Scientist: The target is the signal recognition particle from Hyphomicrobiales, possibly one domain of it: MKGILTAIAVFGFCTAAQASDVKSSQLANRLGSVLASEEACGLTYDQGAIEKFISANVAADDMSFPSMLDVMTNGNRVSLERMSPSQKTAHCTQVRRVAKSYKFVN

The starting binder is a nanobody, numbered sequentially: EVQLVESGGGVVQPGGSLRLSCAASGFTVGDNYMYWYRQAAGIERELIARIDPGGSTYYVDSVKGRFTISRDNSENTMYLQMNSLRAEDTGLYYCAKIVISGLGVFELIWGQGTLVTVSS

The predicted pose of the binder on its target:
């Protein structure tokens, strides 16, 4: 009887899910680098600010984001262990600026 | 070459136990973040457990207290001990390791998976 709405809804749902997955992965990569740098750069992040950042930027039903963030954070920790002192200084200088922008630090 | 081979899956009654194995080659299990994921029909793979290079472990709430991840570095093998199994634990179980792709992005590589079926 009314078949037009079903086709549109199915197409739109598939497209939205694919776009959400790519956006979620890019965010997990950026946030994972910042989180991995907390200890390595001698920073202490506000846990409430991290919670607010995730609540504002990640869809509530995104079941894949926590595990992607875990992988990205751990991969970045390994990379940080391989940095020379000068590379670490340059990296941590930028991370402090990004963390401040995210309100993780003052 | 990096390879991961899961084994130990099978059919088990509710409340039963299974031990899964992940035999690794091309890298040292103890030097890496190692993961167990599972995939039920119609659902994306989900993280269930991780063991860190230092030996610290992580579990999602749904398996905490029932599942135990461990490793034997002399056999280069990771394990998942699954106790008090439930119907919702049915699925394909994968072990995984972090790699850097040719594009410089962190990602997981996976084994082929081992099937666990919990049914009476």
């Amino acid at each position: 009887m009314k078949g037009i709405l079903t086709a549109i809804a199915v197409f739109g749902f598939c497209t939205a899910a694919q776009a959400s997955d790519v956006k979620s992965s890019q965010l997990a990569n950026r946030l994972g680098s910042v989180l991995a740098s907390e200890e390595a750069c001698g920073l202490t992040y506000d846990q409430g600010a991290i919670e607010k950042f995730i609540s504002a930027n990640v869809a509530a039903d995104d079941m894949s984001f926590p595990s992607m963030l875990d992988v990205m954070t751990n991969g970045n920790r390994v990379s940080l262990e391989r940095m020379s002192p000068s590379q670490k200084t340059a990296h941590c200088t930028q991370v402090r600026r990004v963390a401040k922008s995210y309100k993780f630090v003052n | 070459e990096v390879q991961l081979v899961e084994s130990g899956g099978g059919v088990v009654q509710p409340g039963g136990s299974l031990r899964l194995s992940c035999a690794a080659s091309g890298f040292t299990v103890g030097d890496n973040y190692m993961y167990w994921y599972r995939q039920a029909a119609g659902i994306e793979r989900e993280l269930i457990a991780r063991i860190d290079p230092g030996g610290s472990t992580y579990y999602v709430d749904s398996v905490k207290g029932r599942f135990t991840i461990s490793r034997d570095n002399s056999e280069n093998t990771m394990y998942l001990q699954m106790n008090s199994l439930r119907a919702e634990d049915t699925g394909l179980y994968y072990c995984a390791k972090i790699v850097i792709s040719g594009l410089g992005v962190f990602e997981l590589i996976w084994g082929q998976g081992t099937l666990v079926t919990v049914s009476s």

All structures and binding effects here are computed, and none is measured.

Binder Tyr35, in CDR1, hydrogen-bonds to target Asp70 and Asn74 and rests against Val71. Does Y35R strengthen binding?

Colleague: No, predicted binding gets weaker, so the starting design remains the running best. The mutant has no reliable pose. Arginine might seem a natural partner for target Asp70, but it probably cannot replace a rigid ring that both packs and positions a hydroxyl.

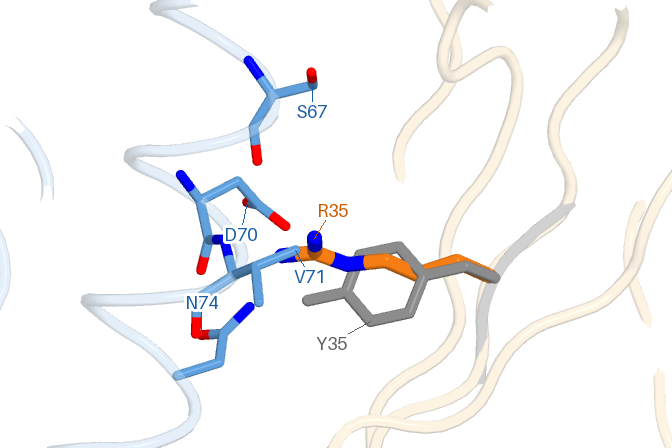
Y35R on the earlier pose, with the old side chain gray, the new one orange, and target Ser67, Asp70, Val71 and Asn74 blue. These views use one predicted model apiece and draw its polar contacts as dashes; the discussion ignores those that don't recur across predictions.

Scientist: Binder Phe106, in CDR3, lies against target Gly75 and Asn76. Can F106N, together with Y35E at that same tyrosine, be regarded as beneficial?

Colleague: No, the pair is predicted to be detrimental and is dropped. The pose is uncertain. Glutamate may repel target Asp70, and two aromatic surfaces disappear, but these effects cannot be separated.

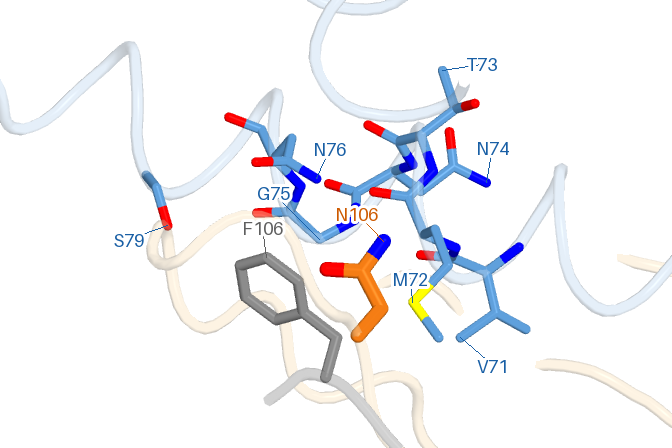
F106N on the earlier pose, with target Val71 through Asn76 and Ser79.

Scientist: In the binder's CDR3, Ile100 only grazes target Ser79, and Leu103 has no lasting contact. True or false: I100V with L103P would boost affinity.

Colleague: True, predicted affinity goes up, and this becomes the running best. The pose shifts. Binder Val100 packs against target Val78, Ser79 and Arg82, with a backbone hydrogen bond to Arg82, while Pro103 brushes target Ser79 and Gln87. Binder Gly104 gains a backbone hydrogen bond to target Ser79, though binder Ile98 leaves target Val71. A smaller side chain and a stiffer loop may together seat CDR3 against the helix.

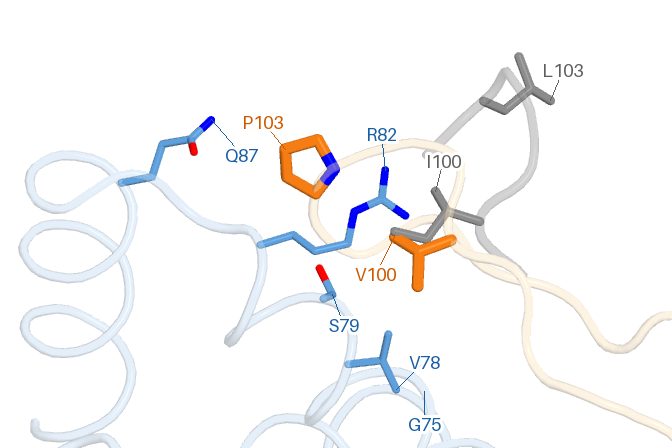
I100V and L103P, with the old binder on the new pose, beside target Val78, Ser79, Arg82 and Gln87.

Scientist: So binder Val100 now meets target Val78, Ser79 and Arg82, and binder Gly104 bonds to that serine. Is binding better with V100I and G104L?

Colleague: No, it is predicted to be worse. Both positions keep their contacts, and Leu104 adds packing against target Met83 and His91, so the contacts don't explain the loss. Perhaps the loop needs glycine's backbone freedom.

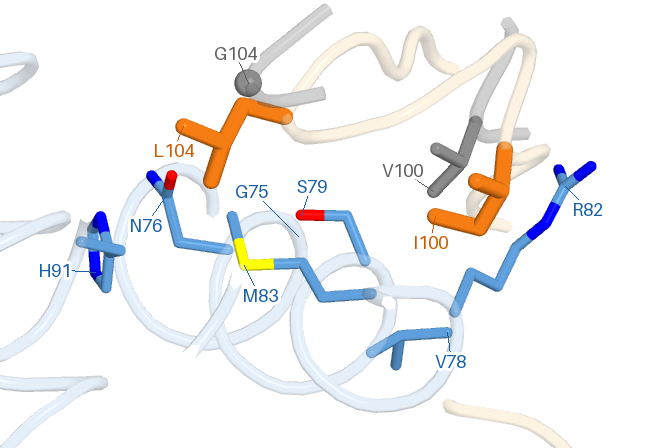
V100I and G104L beside target Val78, Ser79, Arg82, Met83 and His91.

Scientist: Binder Ser101 and Val105, also in CDR3, make no consistent target contact. Suppose S101I and V105N were introduced. What would happen to binding?

Colleague: It is predicted to improve, and both mutations join the running best. Ile101 still has no stable contact, while Asn105 takes over from binder Gly104 in making a backbone hydrogen bond to target Ser79. Binder Tyr33 gains a hydrogen bond to target Arg77, and binder Tyr58 meets target Ser67 and Asp70, though binder Leu108 leaves target Val71. Either mutation could be helping the loop settle.

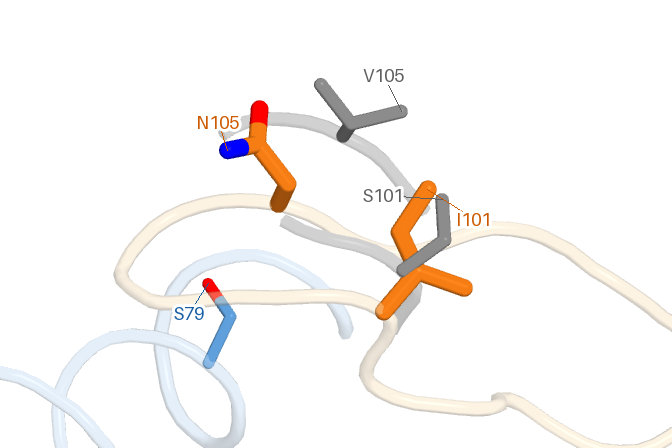
S101I and V105N with target Ser79.

Scientist: Binder Val29, in CDR1, has no regular partner on the target. Suppose V29S were present. Would this be a poorer binder?

Colleague: No, a better one by prediction, and the new running best. Ser29 lightly touches target Arg82. Binder Leu108 regains target Val71, while binder Tyr58 loses its packing. A small polar residue may suit this edge of the interface, near a charged side chain.

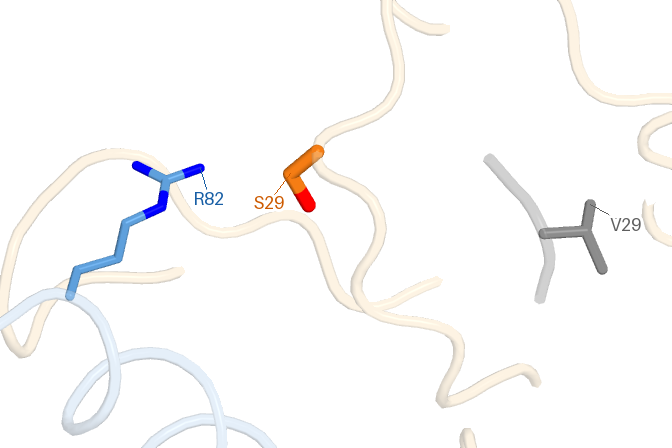
V29S, with the old binder on the new pose, beside target Arg82.

Scientist: Binder Tyr33, in CDR1, packs against target Asn74 and Val78 and bonds to Arg77. Binder Gly102 skims target Ser79 and Arg82. Does Y33N with G102L strengthen binding?

Colleague: No, predicted binding gets much weaker. Asn33 touches and hydrogen-bonds to target Asn74 only, and Leu102 grazes target Ser79. Binder Ser29 gains a backbone bond to target Arg82, but binder Tyr35 and Pro103 lose target Asn74 and Gln87, respectively. Asparagine's shorter reach may contribute, as may the lost glycine.

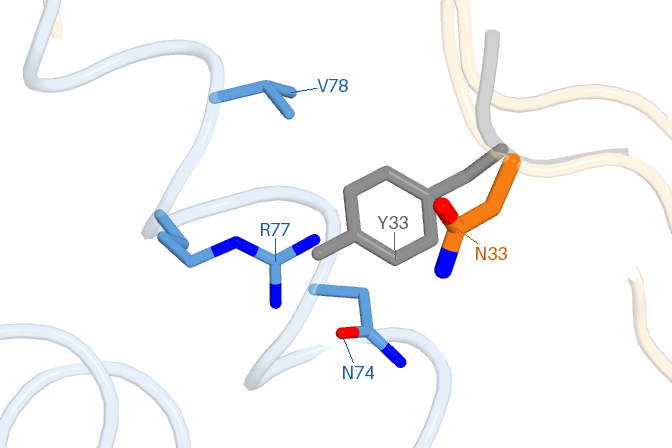
Y33N beside target Asn74, Arg77 and Val78.

Scientist: Can Y33N be regarded as beneficial when paired with V100Q, which replaces the valine lying on target Val78, Ser79 and Arg82?

Colleague: No, the pair is predicted to be highly detrimental. No dependable pose emerges. Two polar amides probably cover target Val78 poorly compared with a ring and a valine.

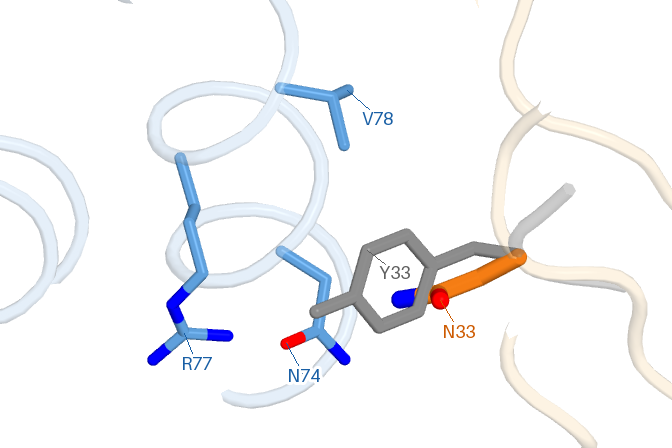
Y33N on the earlier pose, with target Asn74, Arg77 and Val78.

Scientist: In the running best, Pro103 rests against target Arg82, Met83 and Gln87. True or false: P103L, with Y33V at the tyrosine just discussed, would boost affinity.

Colleague: False; computed affinity falls sharply. Val33 keeps only target Asn74, and Leu103 only target Gln87. Binder Tyr35 loses its bond to that asparagine, and binder Val100 and Gly104 lose target Ser79. Hydrophobicity alone seems no substitute for the original shapes.

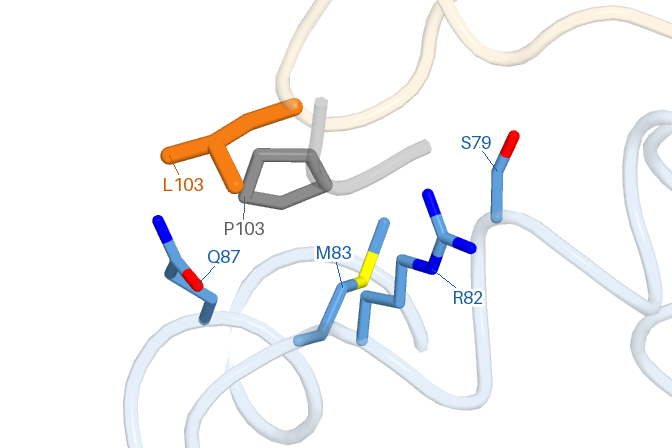
P103L beside target Ser79, Arg82, Met83 and Gln87.

Scientist: Binder Asp31, in CDR1, just reaches target Val78, part of the patch under binder Val100. Is binding better with D31M and V100Y?

Colleague: No, it is predicted to be far worse. Met31 packs against target Val78 and Glu81, Tyr100 keeps the valine's partners, and binder Ile98 gains target Val78. However, the pose shifts: binder Tyr33 loses its bond to target Arg77, and binder Pro103 leaves target Arg82 and Met83. The added bulk may displace useful contacts.

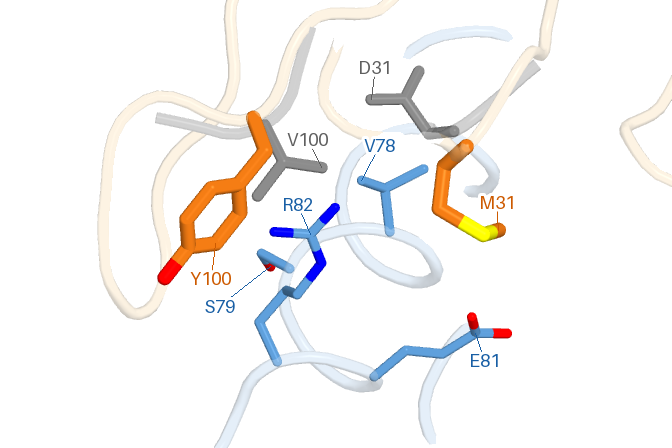
D31M and V100Y, with the old binder on the new pose, beside target Val78, Ser79, Glu81 and Arg82.

Scientist: Binder Tyr35 still bridges target Asp70 and Asn74 and leans on Val71. What would happen if Y35W alone were introduced?

Colleague: Binding is expected to weaken greatly. Trp35 retains target Asp70 and Val71 but not the bond to Asn74. Binder Tyr37 picks up target Ser67 and Val71, while binder Tyr33 and Ile98 lose target Arg77 and Asn74, respectively. This single mutation suggests that tyrosine's size and hydroxyl matter beyond its aromaticity.

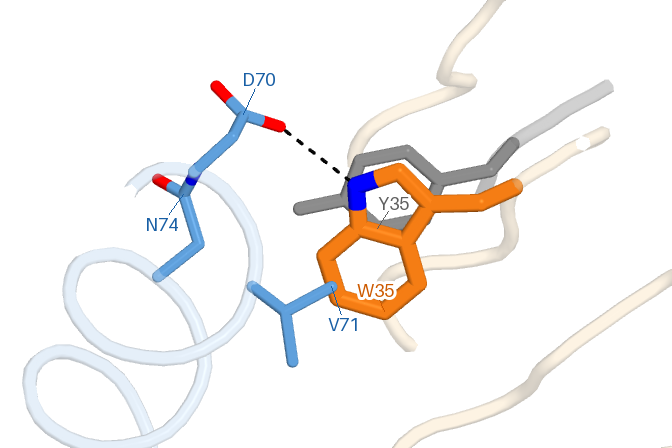
Y35W beside target Asp70, Val71 and Asn74.

Scientist: Binder Ser29 only brushes target Arg82. Would S29L make a poorer binder?

Colleague: Yes, a much poorer one in the predictions. Leu29 finds no lasting contact. Binder Tyr58 returns to target Ser67 and Asp70, while binder Asn105 and Leu108 lose target Ser79 and Val71, respectively. This partly reverses the changes seen with V29S, so a hydrophobic residue here may alter how the binder sits.

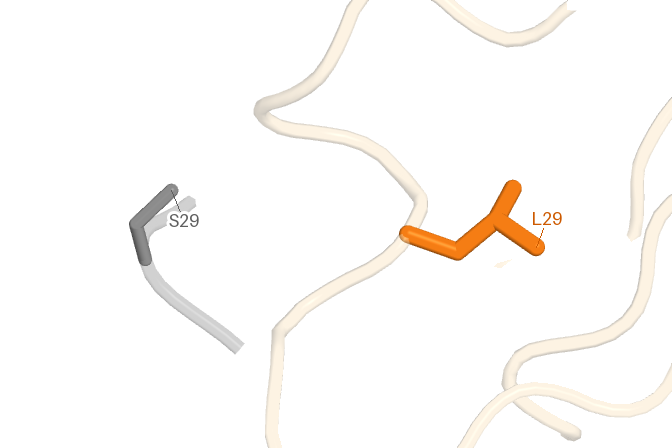
S29L, with the old binder on the new pose and no target residue near enough to draw.

Scientist: Binder Arg50, in CDR2, forms a salt bridge with target Asp70, which binder Tyr35 also holds. Does Y35R with R50Q strengthen binding?

Colleague: No, modelled binding gets far weaker, and the mutant cannot be placed with confidence. Replacing both partners of target Asp70 probably dismantles that polar network, though the share due to R50Q is unknown.

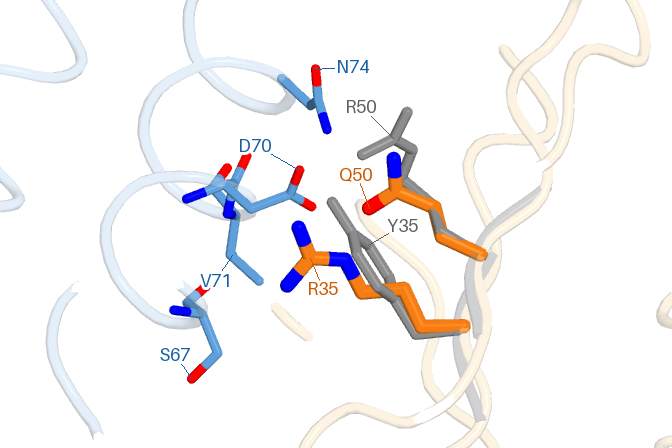
Y35R and R50Q on the earlier pose, with target Ser67, Asp70, Val71 and Asn74.

Scientist: Back at binder Ser29 and its glancing contact with target Arg82, can S29D be regarded as beneficial?

Colleague: No, it is predicted to be inconsequential, so the running best keeps serine. Asp29 forms a salt bridge with target Arg82, but the cost of stripping water from the charges may cancel the gain.

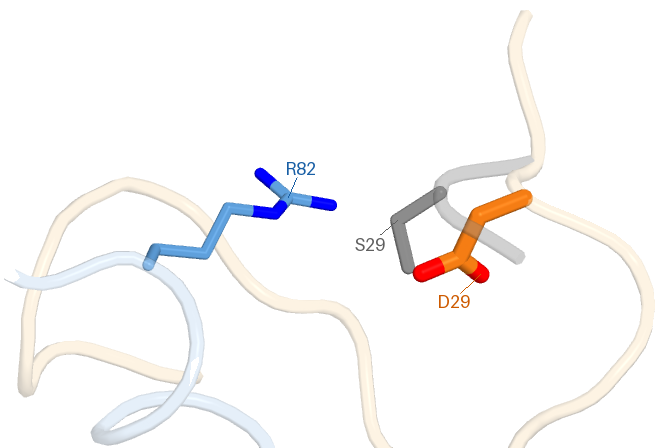
S29D beside target Arg82.

Scientist: Binder Phe106 now covers target Met72, Gly75 and Asn76, and binder Val100 covers target Val78, Ser79 and Arg82. True or false: V100T with F106L would boost affinity.

Colleague: False; predicted affinity drops steeply, with no trustworthy pose. Leucine may fit the flat spot over target Gly75 less well than a ring, and threonine puts a hydroxyl into a packed site. Either could be responsible.

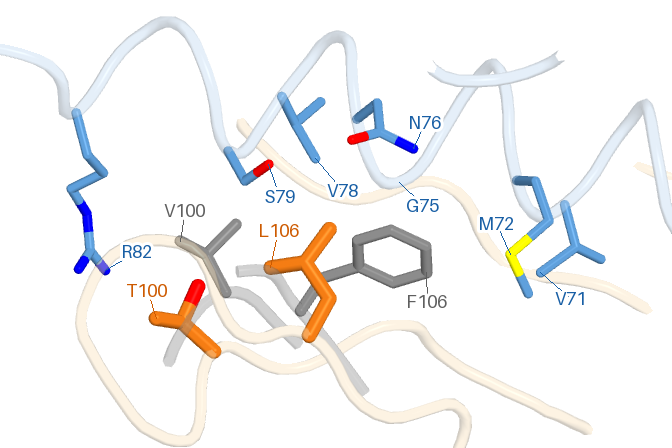
V100T and F106L on the earlier pose, with target Met72, Gly75, Asn76, Val78, Ser79 and Arg82.

Scientist: Binder Tyr35 bonds to target Asp70 and Asn74, and binder Pro103 sits on target Arg82, Met83 and Gln87. Is binding better with Y35F and P103G?

Colleague: No, it is computed to be much worse, and the pose is unresolved. Phenylalanine lacks the hydrogen-bonding hydroxyl, while glycine removes packing surface and probably loosens the loop.

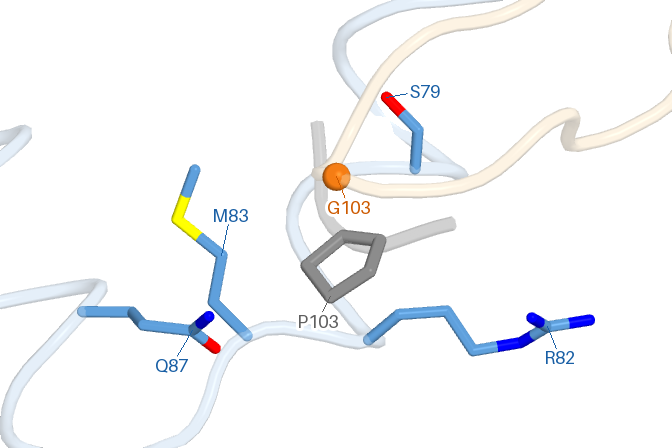
P103G on the earlier pose, with target Ser79, Arg82, Met83 and Gln87.

Scientist: Binder Asn105 bonds through its backbone to target Ser79, which binder Val100 also touches. Suppose V100I and N105P were introduced. What would happen?

Colleague: Predicted binding would weaken a great deal. Ile100 keeps the valine's partners, but Pro105 merely grazes target Ser79. The pose shifts, and binder Pro103 loses its packing. Proline has no backbone NH and restricts the chain, which may distort the loop, although isoleucine could contribute too.

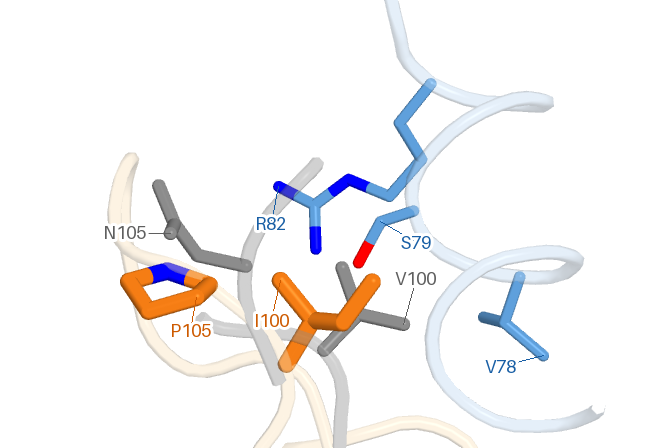
V100I and N105P, with the old binder on the new pose, beside target Val78, Ser79 and Arg82.

Scientist: Take binder Tyr35 again, on target Asp70, Val71 and Asn74, and binder Pro103, on target Arg82, Met83 and Gln87. Would Y35G with P103Q make a poorer binder?

Colleague: Yes, a far poorer one by prediction, without a credible pose. Glycine probably leaves a gap where the ring was, and glutamine gives up proline's rigidity.

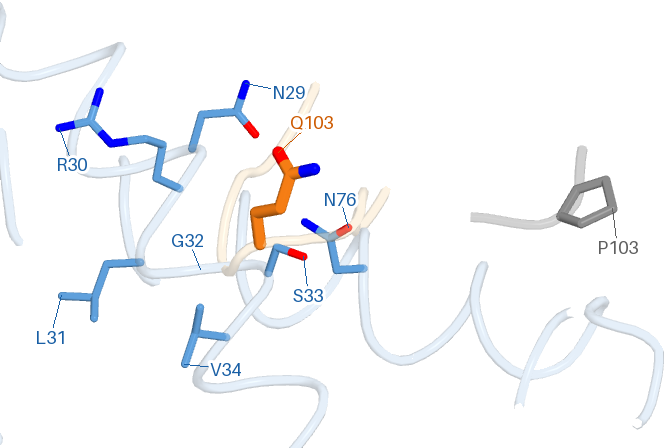
P103Q on the earlier pose, with target Asn29 through Val34 and Asn76.

Scientist: Binder Ile98, in CDR3, lies against target Asn74 and Gly75, and binder Asn105 has its backbone bond to target Ser79. Does I98H with N105Y strengthen binding?

Colleague: No, predicted binding gets much weaker. His98 packs against target Val71, Asn74 and Gly75 and hydrogen-bonds to the backbones of Val71 and Gly75. Yet Tyr105 hardly reaches target Ser79, and binder Tyr35 loses its bond to target Asp70. The new bonds apparently do not repay those lost.

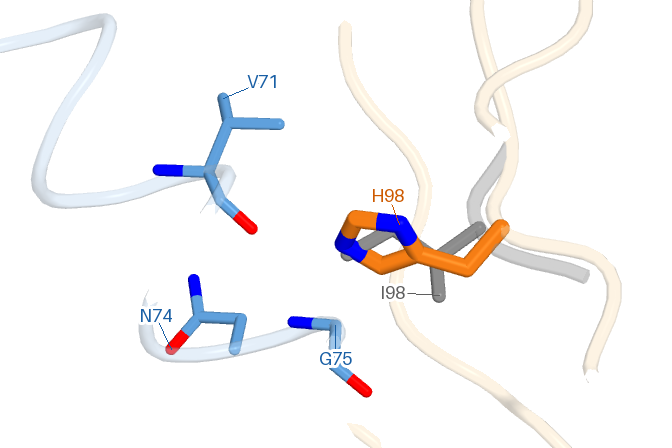
I98H, with the old binder on the new pose, beside target Val71, Asn74 and Gly75.

Scientist: Which design is best overall?

Colleague: The one carrying V29S, I100V, S101I, L103P and V105N. It is predicted to bind far better than the start, with a confidently modelled interface: EVQLVESGGGVVQPGGSLRLSCAASGFTSGDNYMYWYRQAAGIERELIARIDPGGSTYYVDSVKGRFTISRDNSENTMYLQMNSLRAEDTGLYYCAKIVVIGPGNFELIWGQGTLVTVSS

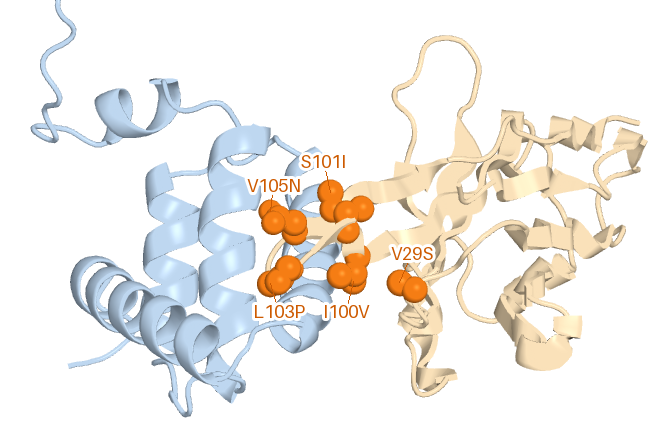
The final complex, with the target pale blue, the binder pale orange and side chains that differ from the start as orange spheres.

Scientist: What does this target want from a binder?

Colleague: The predictions favor aromatic and compact side chains fitted along its helix. Binder Tyr35 bridges target Asp70 and Asn74 and has the clearest support, since both single replacements lose ground. Binder Arg50 pairs with that aspartate, binder Tyr33 spans target Asn74, Arg77 and Val78, and binder Ile98, Phe106 and Leu108 supply nonpolar packing between target Val71 and Asn76.

Further along, they favor a compact Val100 and a rigid Pro103 in the binder, around target Arg82, with the backbones of binder Gly104 and Asn105 holding target Ser79. These preferences rest on paired mutations, so they are less certain. Binder position 29 does best small and polar, as serine or aspartate.

They disfavor replacing either CDR1 tyrosine, putting a hydrophobic residue at binder position 29, or adding bulk at 100 and 104. An extra contact is no assurance of a gain, especially when existing hydrogen bonds are lost along the way.